Tuning a nanobody against the chemotaxis protein CheA

Our target is CheA from Aquisphaera, possibly just one domain of it: MAVSDANSDMFREMFFEEARELLETLDSGLSGDGPPGDSPKRWDPVYRAAHSLKGAAAMVGLAGISQQALAMEKALGQLRTGAAAWGAEISQSLGGQRARLVELIDDEEKRFRAP

Our starting binder is this nanobody: QVQLQESGGGLVQAGGSLRLSCAASGSEFEFMLLGWYRQAPGKQREFVAISFLSRTTYAGSVKGRFTISRDNAKNTVYLQMNSLEPEDTAVYYCNVQDLDTDYWGQGTQVTVSA

Predicted starting complex, target first:
């Protein structure tokens, strides 16, 4: 048995613990007028949280989560570069994407913890 | 393809310290599963420490004495080994994993004399 197979449960446990923190960063950053600051760089921490969820989920084989995080990463990237501005339509779209990401993570965690 | 170069092994007296290093080539190191494993003569390879994202975990026998860390800018993972005991004598292997592939170093010998 490969060492990586023996440790897959541990890696997924570590992912779900980290994901909770990253989701908190997304929730905080997408609230109200967005993250603090006056420039598009204010989105850097929120963008990085989506980026981390995308990469980490892919690494532990959770492709659905990774794909949803990629969609958020792309939208946050546009905010981060100034190609898009924070407003009602983008706020509503990212809020919906965050809600879907939460559902996907909850579903996978339930499967992981089920007997 | 990831290639791994280990260093820092050697002979040390009980109670001493060593720091192992493992430099990896490749991109996206930040998201890779990083680990140290060891194999004593006549025994199976065993888990020592793993780092994934901001999380670390350790085998019970080394917890509190060993610390895994990573420097993503240098693509390097470290194992700081303190309060070494003769039972820590083994070949130590660096391990880096992504979803599809498992990469191992050639190993570095650590010998702890009584």
């Amino acid at each position: 048995m490969a060492v990586s197979d023996a440790n897959s449960d541990m890696f997924r446990e570590m992912f779900f613990e980290e994901a909770r923190e990253l989701l908190e960063t997304l929730d905080s950053g997408l609230s109200g007028d967005g993250p603090p600051g006056d420039s598009p760089k204010r989105w850097d921490p929120v963008y990085r949280a989506a980026h981390s969820l995308k990469g980490a989920a892919a690494m532990v084989g959770l492709a659905g989560i990774s794909q949803q995080a990629l969609a958020m990463e792309k939208a946050l990237g546009q905010l981060r570069t100034g190609a898009a501005a924070w407003g009602a339509e983008i706020s509503q779209s990212l809020g919906g994407q965050r809600a879907r990401l939460v559902e996907l993570i909850d579903d996978e965690e339930k499967r992981f913890r089920a007997p | 393809q990831v290639q791994l170069q280990e260093s820092g092994g050697g002979l040390v007296q009980a109670g001493g310290s060593l720091r192992l290093s493992c430099a990896a080539s490749g991109s996206e190191f930040e998201f890779m599963l990083l680990g140290w494993y060891r194999q004593a003569p006549g025994k199976q390879r065993e888990f020592v420490a793993i780092s994934f994202l901001s999380r670390t975990t350790y085998a019970g026998s080394v917890k509190g004495r060993f610390t895994i860390s990573r420097d993503n800018a240098k693509n390097t993972v470290y194992l700081q080994m303190n309060s070494l005991e003769p039972e820590d004598t083994a070949v130590y292997y660096c391990n880096v994993q992504d979803l599809d592939t498992d990469y191992w170093g050639q190993g570095t010998q650590v010998t702890v004399s009584a």

The site is mostly helical. CheA offers a nonpolar patch around Met10, Phe11, Met14 and Met59, bordered by the acidic Glu17, Glu18 and Glu21, and extending to His51 and the N-terminus. We number each chain sequentially, without an antibody scheme. Plausible as they may look, these structures and binding effects are all computed, not measured. Each mutant is compared with the best design so far, which we call the parent sequence.

We begin with L53K, which ranks worse. The binder's Leu53, in CDR2, rests against CheA's Glu18 and Ala56. Lysine might seem a natural partner for a glutamate, but this mutant cannot be placed reliably, so contacts cannot explain the result.

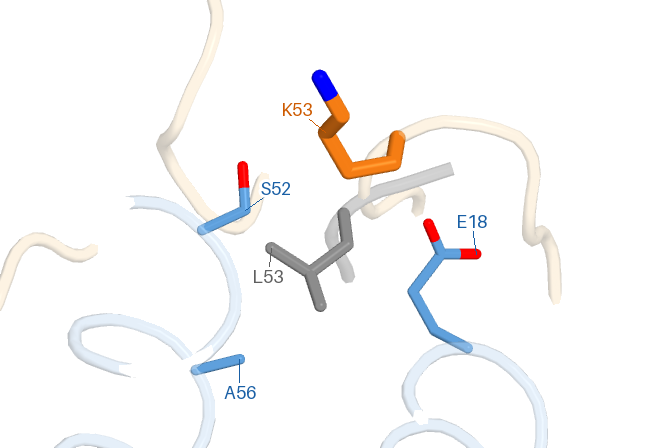
L53K, with the old side chain gray, the new one orange, and CheA's Glu18, Ser52 and Ala56 blue. The close-ups each come from a single predicted structure, whose polar contacts are dashed; only those that persist from model to model count as bonds in the text.

L33D/S54D/L99I also ranks worse. In the parent sequence, Leu33 of CDR1 lies on CheA's Phe11 and Met59, Ser54 of CDR2 hydrogen-bonds to its Glu18, and Leu99 of CDR3 only grazes the target. The mutant has no dependable pose. Putting acids beside a nonpolar patch and a glutamate is a likely cost, though no swap is isolated.

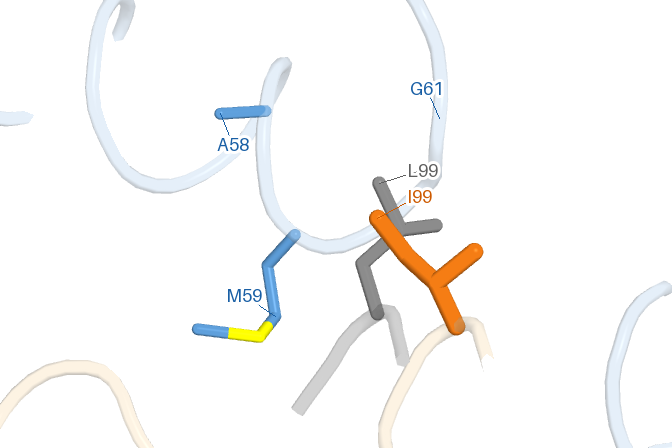
L99I, laid onto the earlier pose, near CheA's Ala58, Met59 and Gly61.

Q97Y, in CDR3, is predicted to bind better. Glutamine touches CheA's Phe11; tyrosine keeps that contact and reaches its Ser4 too. The binder's Asp102 gains hydrogen bonds to that serine, while its Phe52 loses touch with CheA's Met59. An aromatic ring probably suits the neighboring phenylalanine, and we carry Tyr97 forward.

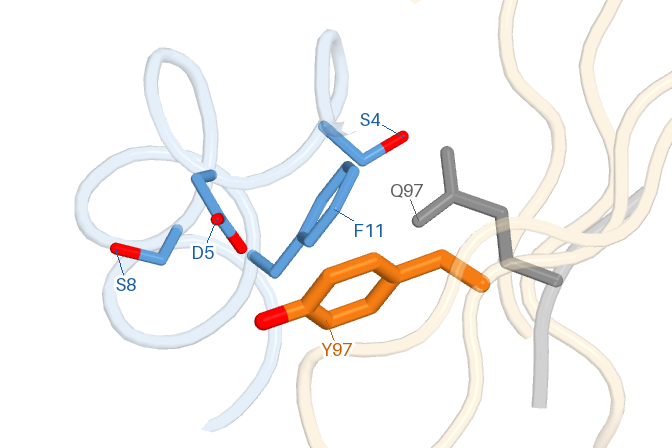
Q97Y with CheA's Ser4, Asp5, Ser8 and Phe11.

With F31L/I50H/F52R, the design ranks far worse. The binder's Phe31, in CDR1, normally sits on CheA's His51, Ser52 and Gly55, while Ile50 and Phe52 of CDR2 together cover the target's Phe11, Met14, Phe15, Ala56 and Val60. No trustworthy pose emerges. Polar and charged groups presumably fit that oily surface poorly, but we cannot apportion the loss.

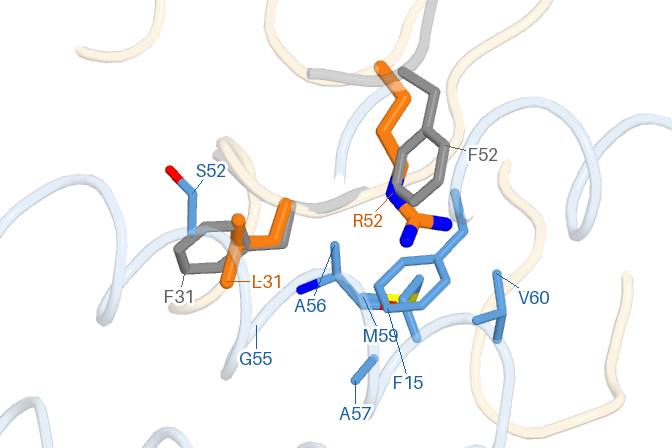
F52R and F31L, laid onto the earlier pose, near CheA's Phe15, Ser52, Ala56 and Val60.

I50W/T57D/D102A likewise ranks far worse. Before these swaps, the binder's Ile50 meets CheA's Phe11 and Met14, Thr57 of CDR2 meets its Met10, and Asp102 of CDR3 hydrogen-bonds to its Ser4. Afterwards, the placement is uncertain. Crowding by tryptophan, a charge beside methionine and lost hydrogen bonds could each contribute.

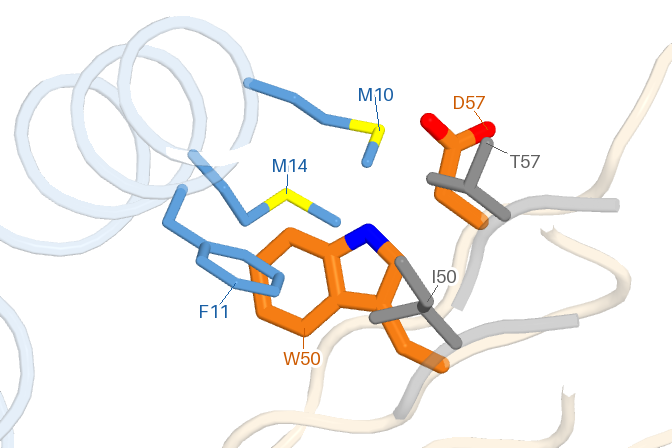
I50W and T57D beside CheA's Met10, Phe11 and Met14.

S54K is predicted to bind worse. The binder's serine hydrogen-bonds to CheA's Glu18, whereas lysine hardly brushes it. Opposite charges do not guarantee a salt bridge, and a short hydroxyl side chain seems better placed here.

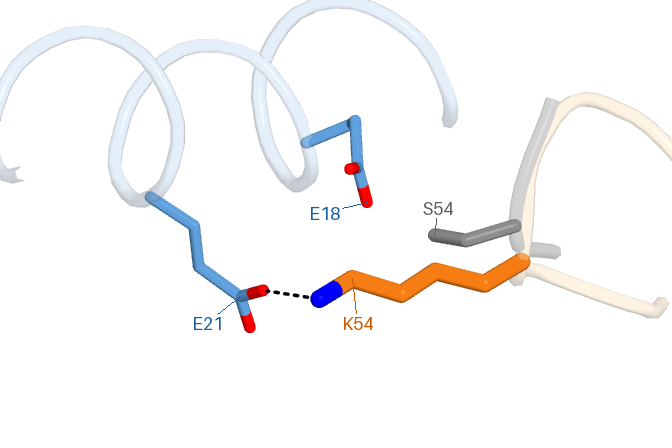
S54K with CheA's Glu18 and Glu21.

Back in CDR1, L33Y ranks worse. Leucine at this stage touches only CheA's Phe11. Tyrosine hydrogen-bonds to that residue's backbone and also reaches the target's Met14, Met59 and Val60. However, the binder's Phe52 and Leu53 lose CheA's Val60 and Ala56, respectively, suggesting that the ring gains contacts at its neighbors' expense.

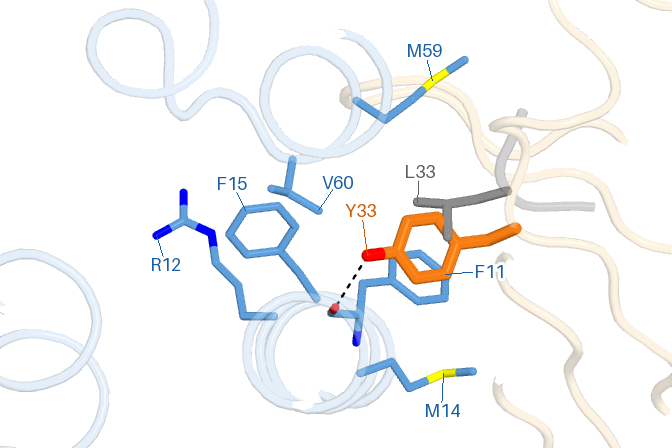
L33Y among CheA's Phe11, Met14, Met59 and Val60.

The mutant Y97I ranks worse too. Isoleucine retains CheA's Phe11 but misses its Ser4. Nearby, the binder's Asp102 stops packing against that serine, and its Asp98 leaves CheA's Met59. A nonpolar side chain apparently is not enough without tyrosine's reach or shape.

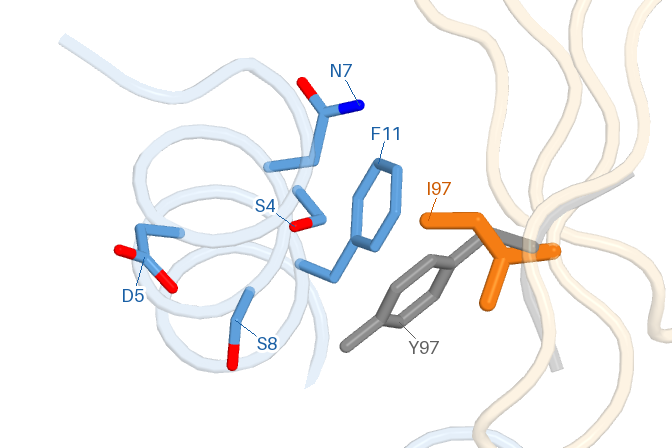
Y97I with CheA's Ser4, Asn7, Ser8 and Phe11.

For F31H, predicted binding is worse. Histidine still meets CheA's His51 and Ser52 but trades its Gly55 for Met59, which the binder's Asp98 no longer touches. The larger, less polar phenyl ring may lie better over the flat spot that a glycine leaves on a helix.

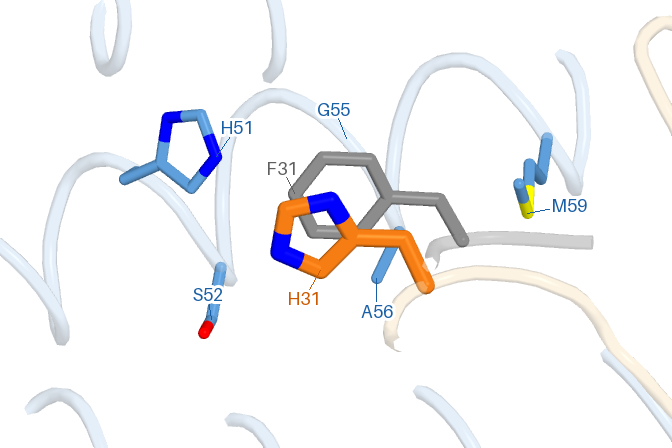
F31H near CheA's His51, Ser52, Gly55 and Met59.

S54D/R55S, in CDR2, ranks worse than the parent sequence. The binder's Arg55 lies along CheA's Glu17 and forms salt bridges with its Glu18 and Glu21; serine hydrogen-bonds only to Glu18. Meanwhile, the binder's new Asp54 brings a negative charge close to that glutamate in place of a hydrogen bond. Both changes plausibly suit this acidic edge poorly.

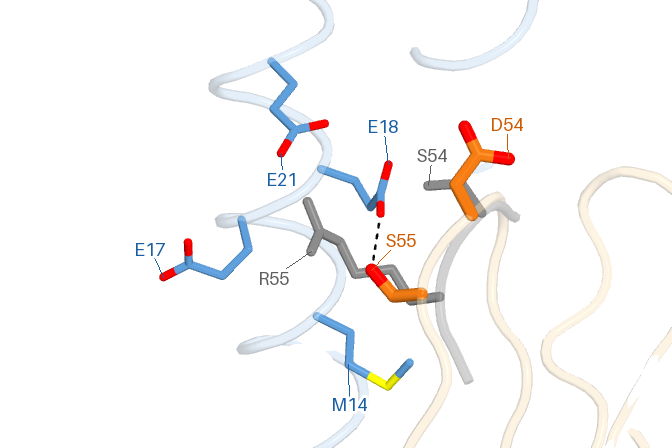
R55S and S54D with CheA's Met14, Glu17, Glu18 and Glu21.

L33I ranks better and joins the parent sequence. Isoleucine keeps leucine's contact with CheA's Phe11 and adds its Met59, while the binder's Thr57 picks up the target's Met14. Given the tyrosine result, this position seems to favor a compact nonpolar side chain, with the branching deciding the fit.

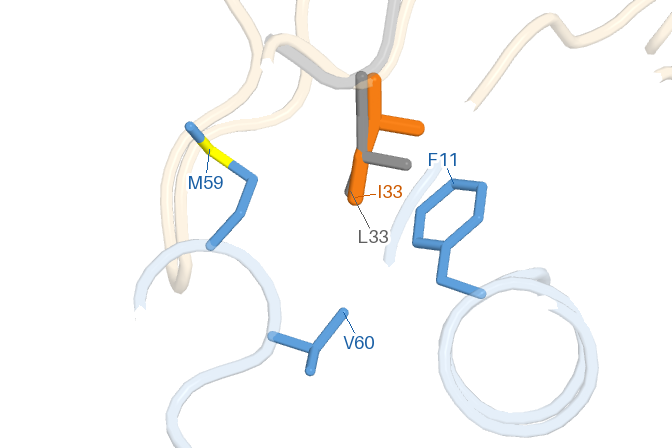
L33I beside CheA's Phe11, Met59 and Val60.

T57R/D98T is predicted to bind better, so both swaps stay. Arginine preserves threonine's contacts with CheA's Met10 and Met14 and adds a salt bridge to its Glu17. A hydrocarbon stem with a charged tip plausibly suits this boundary. In CDR3, Thr98 settles against CheA's Met59, which aspartate only skimmed, so either swap could supply the gain.

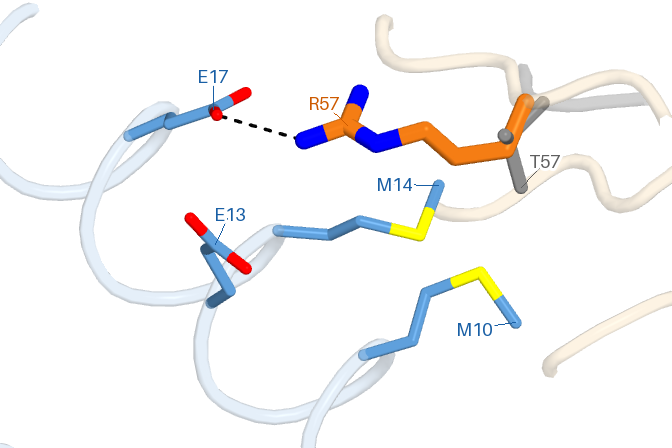
T57R with CheA's Met10, Glu13, Met14 and Glu17.

Next, L53G/R55Q/T101G ranks better, and all three are kept. The binder's Gly53 largely gives up leucine's contacts with CheA's Glu18 and Ala56. Its Gln55 replaces the salt bridges to the target's Glu18 and Glu21 with hydrogen bonds, and its Ser54 gains hydrogen bonds to both. Position 101, in CDR3, has no lasting contact before or after. Glycine may let CDR2 settle against the glutamates, but that is an inference.

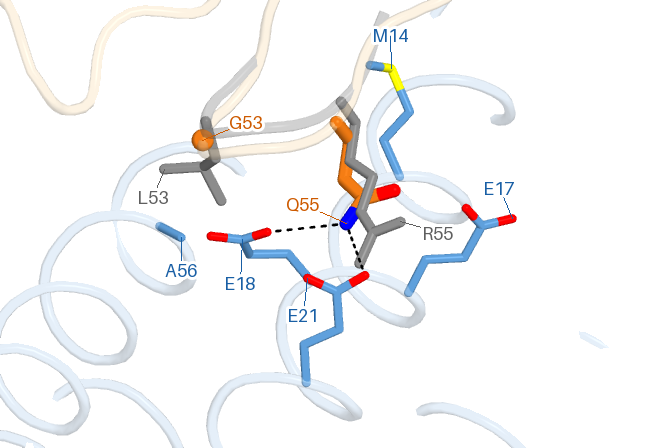
R55Q and L53G near CheA's Glu17, Glu18, Glu21 and Ala56.

S54T/Q55R/D102E ranks about the same, leaving the parent sequence unchanged. The binder's Thr54 keeps hydrogen bonds to CheA's Glu18 but not Glu21, while its Arg55 forms salt bridges with both. Its Glu102 loses aspartate's hold on the target's Val3. Gains and losses may cancel, or each may matter little.

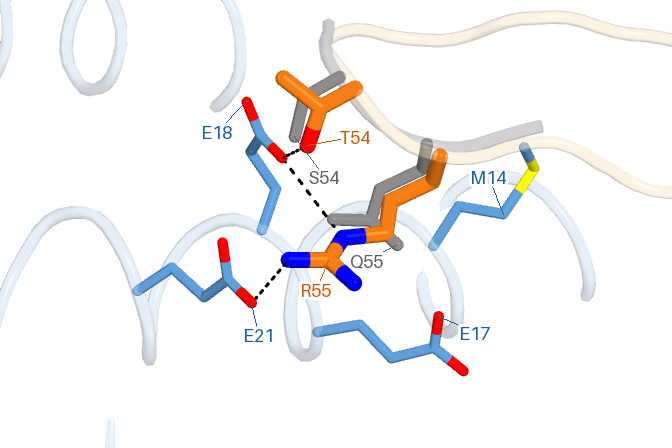
Q55R and S54T with CheA's Met14, Glu17, Glu18 and Glu21.

On its own, Q55R also ranks about level and is not adopted. Salt bridges to CheA's Glu18 and Glu21 replace glutamine's hydrogen bonds, and the binder's Ser54 loses its bond to Glu21. Positive charge thus appears optional here, which suggests that the earlier triple mutant owed its gain to one or both glycines.

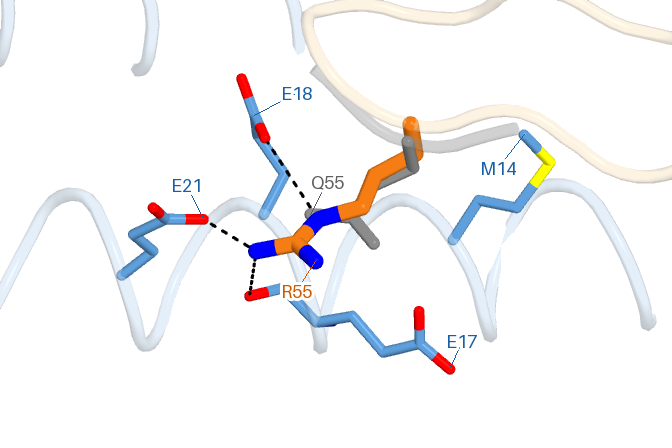
Q55R beside CheA's Met14, Glu17, Glu18 and Glu21.

R57S/Y97F is predicted to bind far worse. Serine keeps CheA's Met14 but loses arginine's contact with its Met10 and the salt bridge to its Glu17. Phenylalanine, lacking tyrosine's hydroxyl, still meets CheA's Phe11 and adds its Val3, while the binder's Asp102 loses its hydrogen bond to that valine's backbone. Losing arginine is a tempting explanation, but the swaps are not separated.

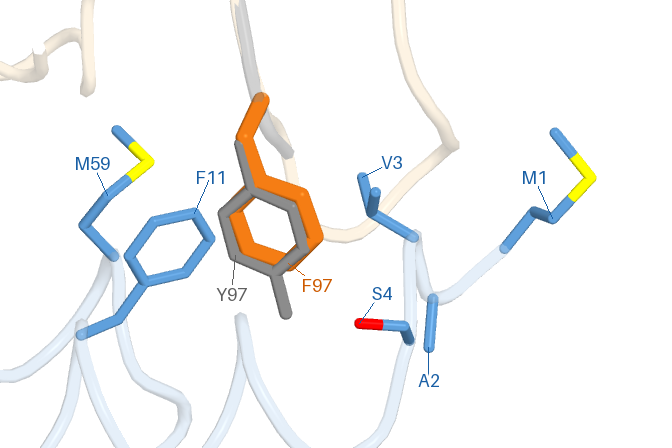
Y97F with CheA's Val3, Ser4, Phe11 and Met59.

The best design overall carries L33I/L53G/R55Q/T57R/Q97Y/D98T/T101G. It ranks far better than the start, and its interface is predicted with confidence.

Here is its sequence: QVQLQESGGGLVQAGGSLRLSCAASGSEFEFMILGWYRQAPGKQREFVAISFGSQTRYAGSVKGRFTISRDNAKNTVYLQMNSLEPEDTAVYYCNVYTLDGDYWGQGTQVTVSA

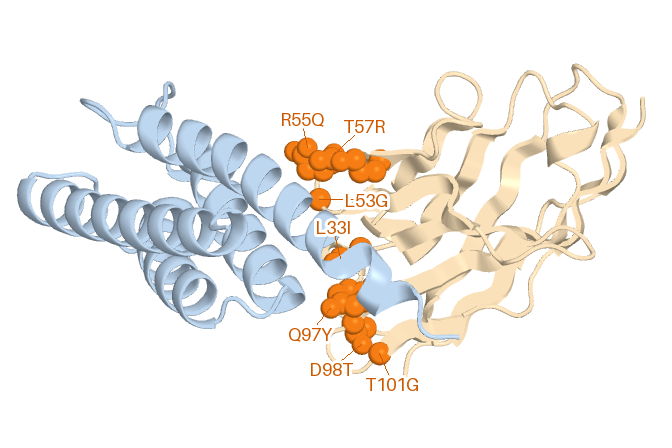
The whole final complex, with CheA pale blue, the binder pale orange, and side chains that differ from the start as orange spheres.

So what does this target want? At the center, the predictions favor nonpolar side chains that fit: the binder's Ile33, Ile50 and Phe52 over CheA's Phe11, Met14 and Met59, flanked by the binder's aromatic Phe31 and Tyr97. The framework's Tyr37, Phe47 and Trp104 also touch the target, though no mutant tests them.

Along the acidic edge, the predictions favor a small hydroxyl side chain at binder position 54, a long hydrogen-bond donor such as glutamine or arginine at 55, and arginine at 57, spanning CheA's methionines and Glu17. Support for that arginine, as for the binder's Gly53, Thr98 and Gly101, comes only from combined swaps.

The predictions argue against polar or oversized groups in the nonpolar center, acids facing the glutamates, and lysine at binder position 53 or 54, however attractive the opposite charge looks.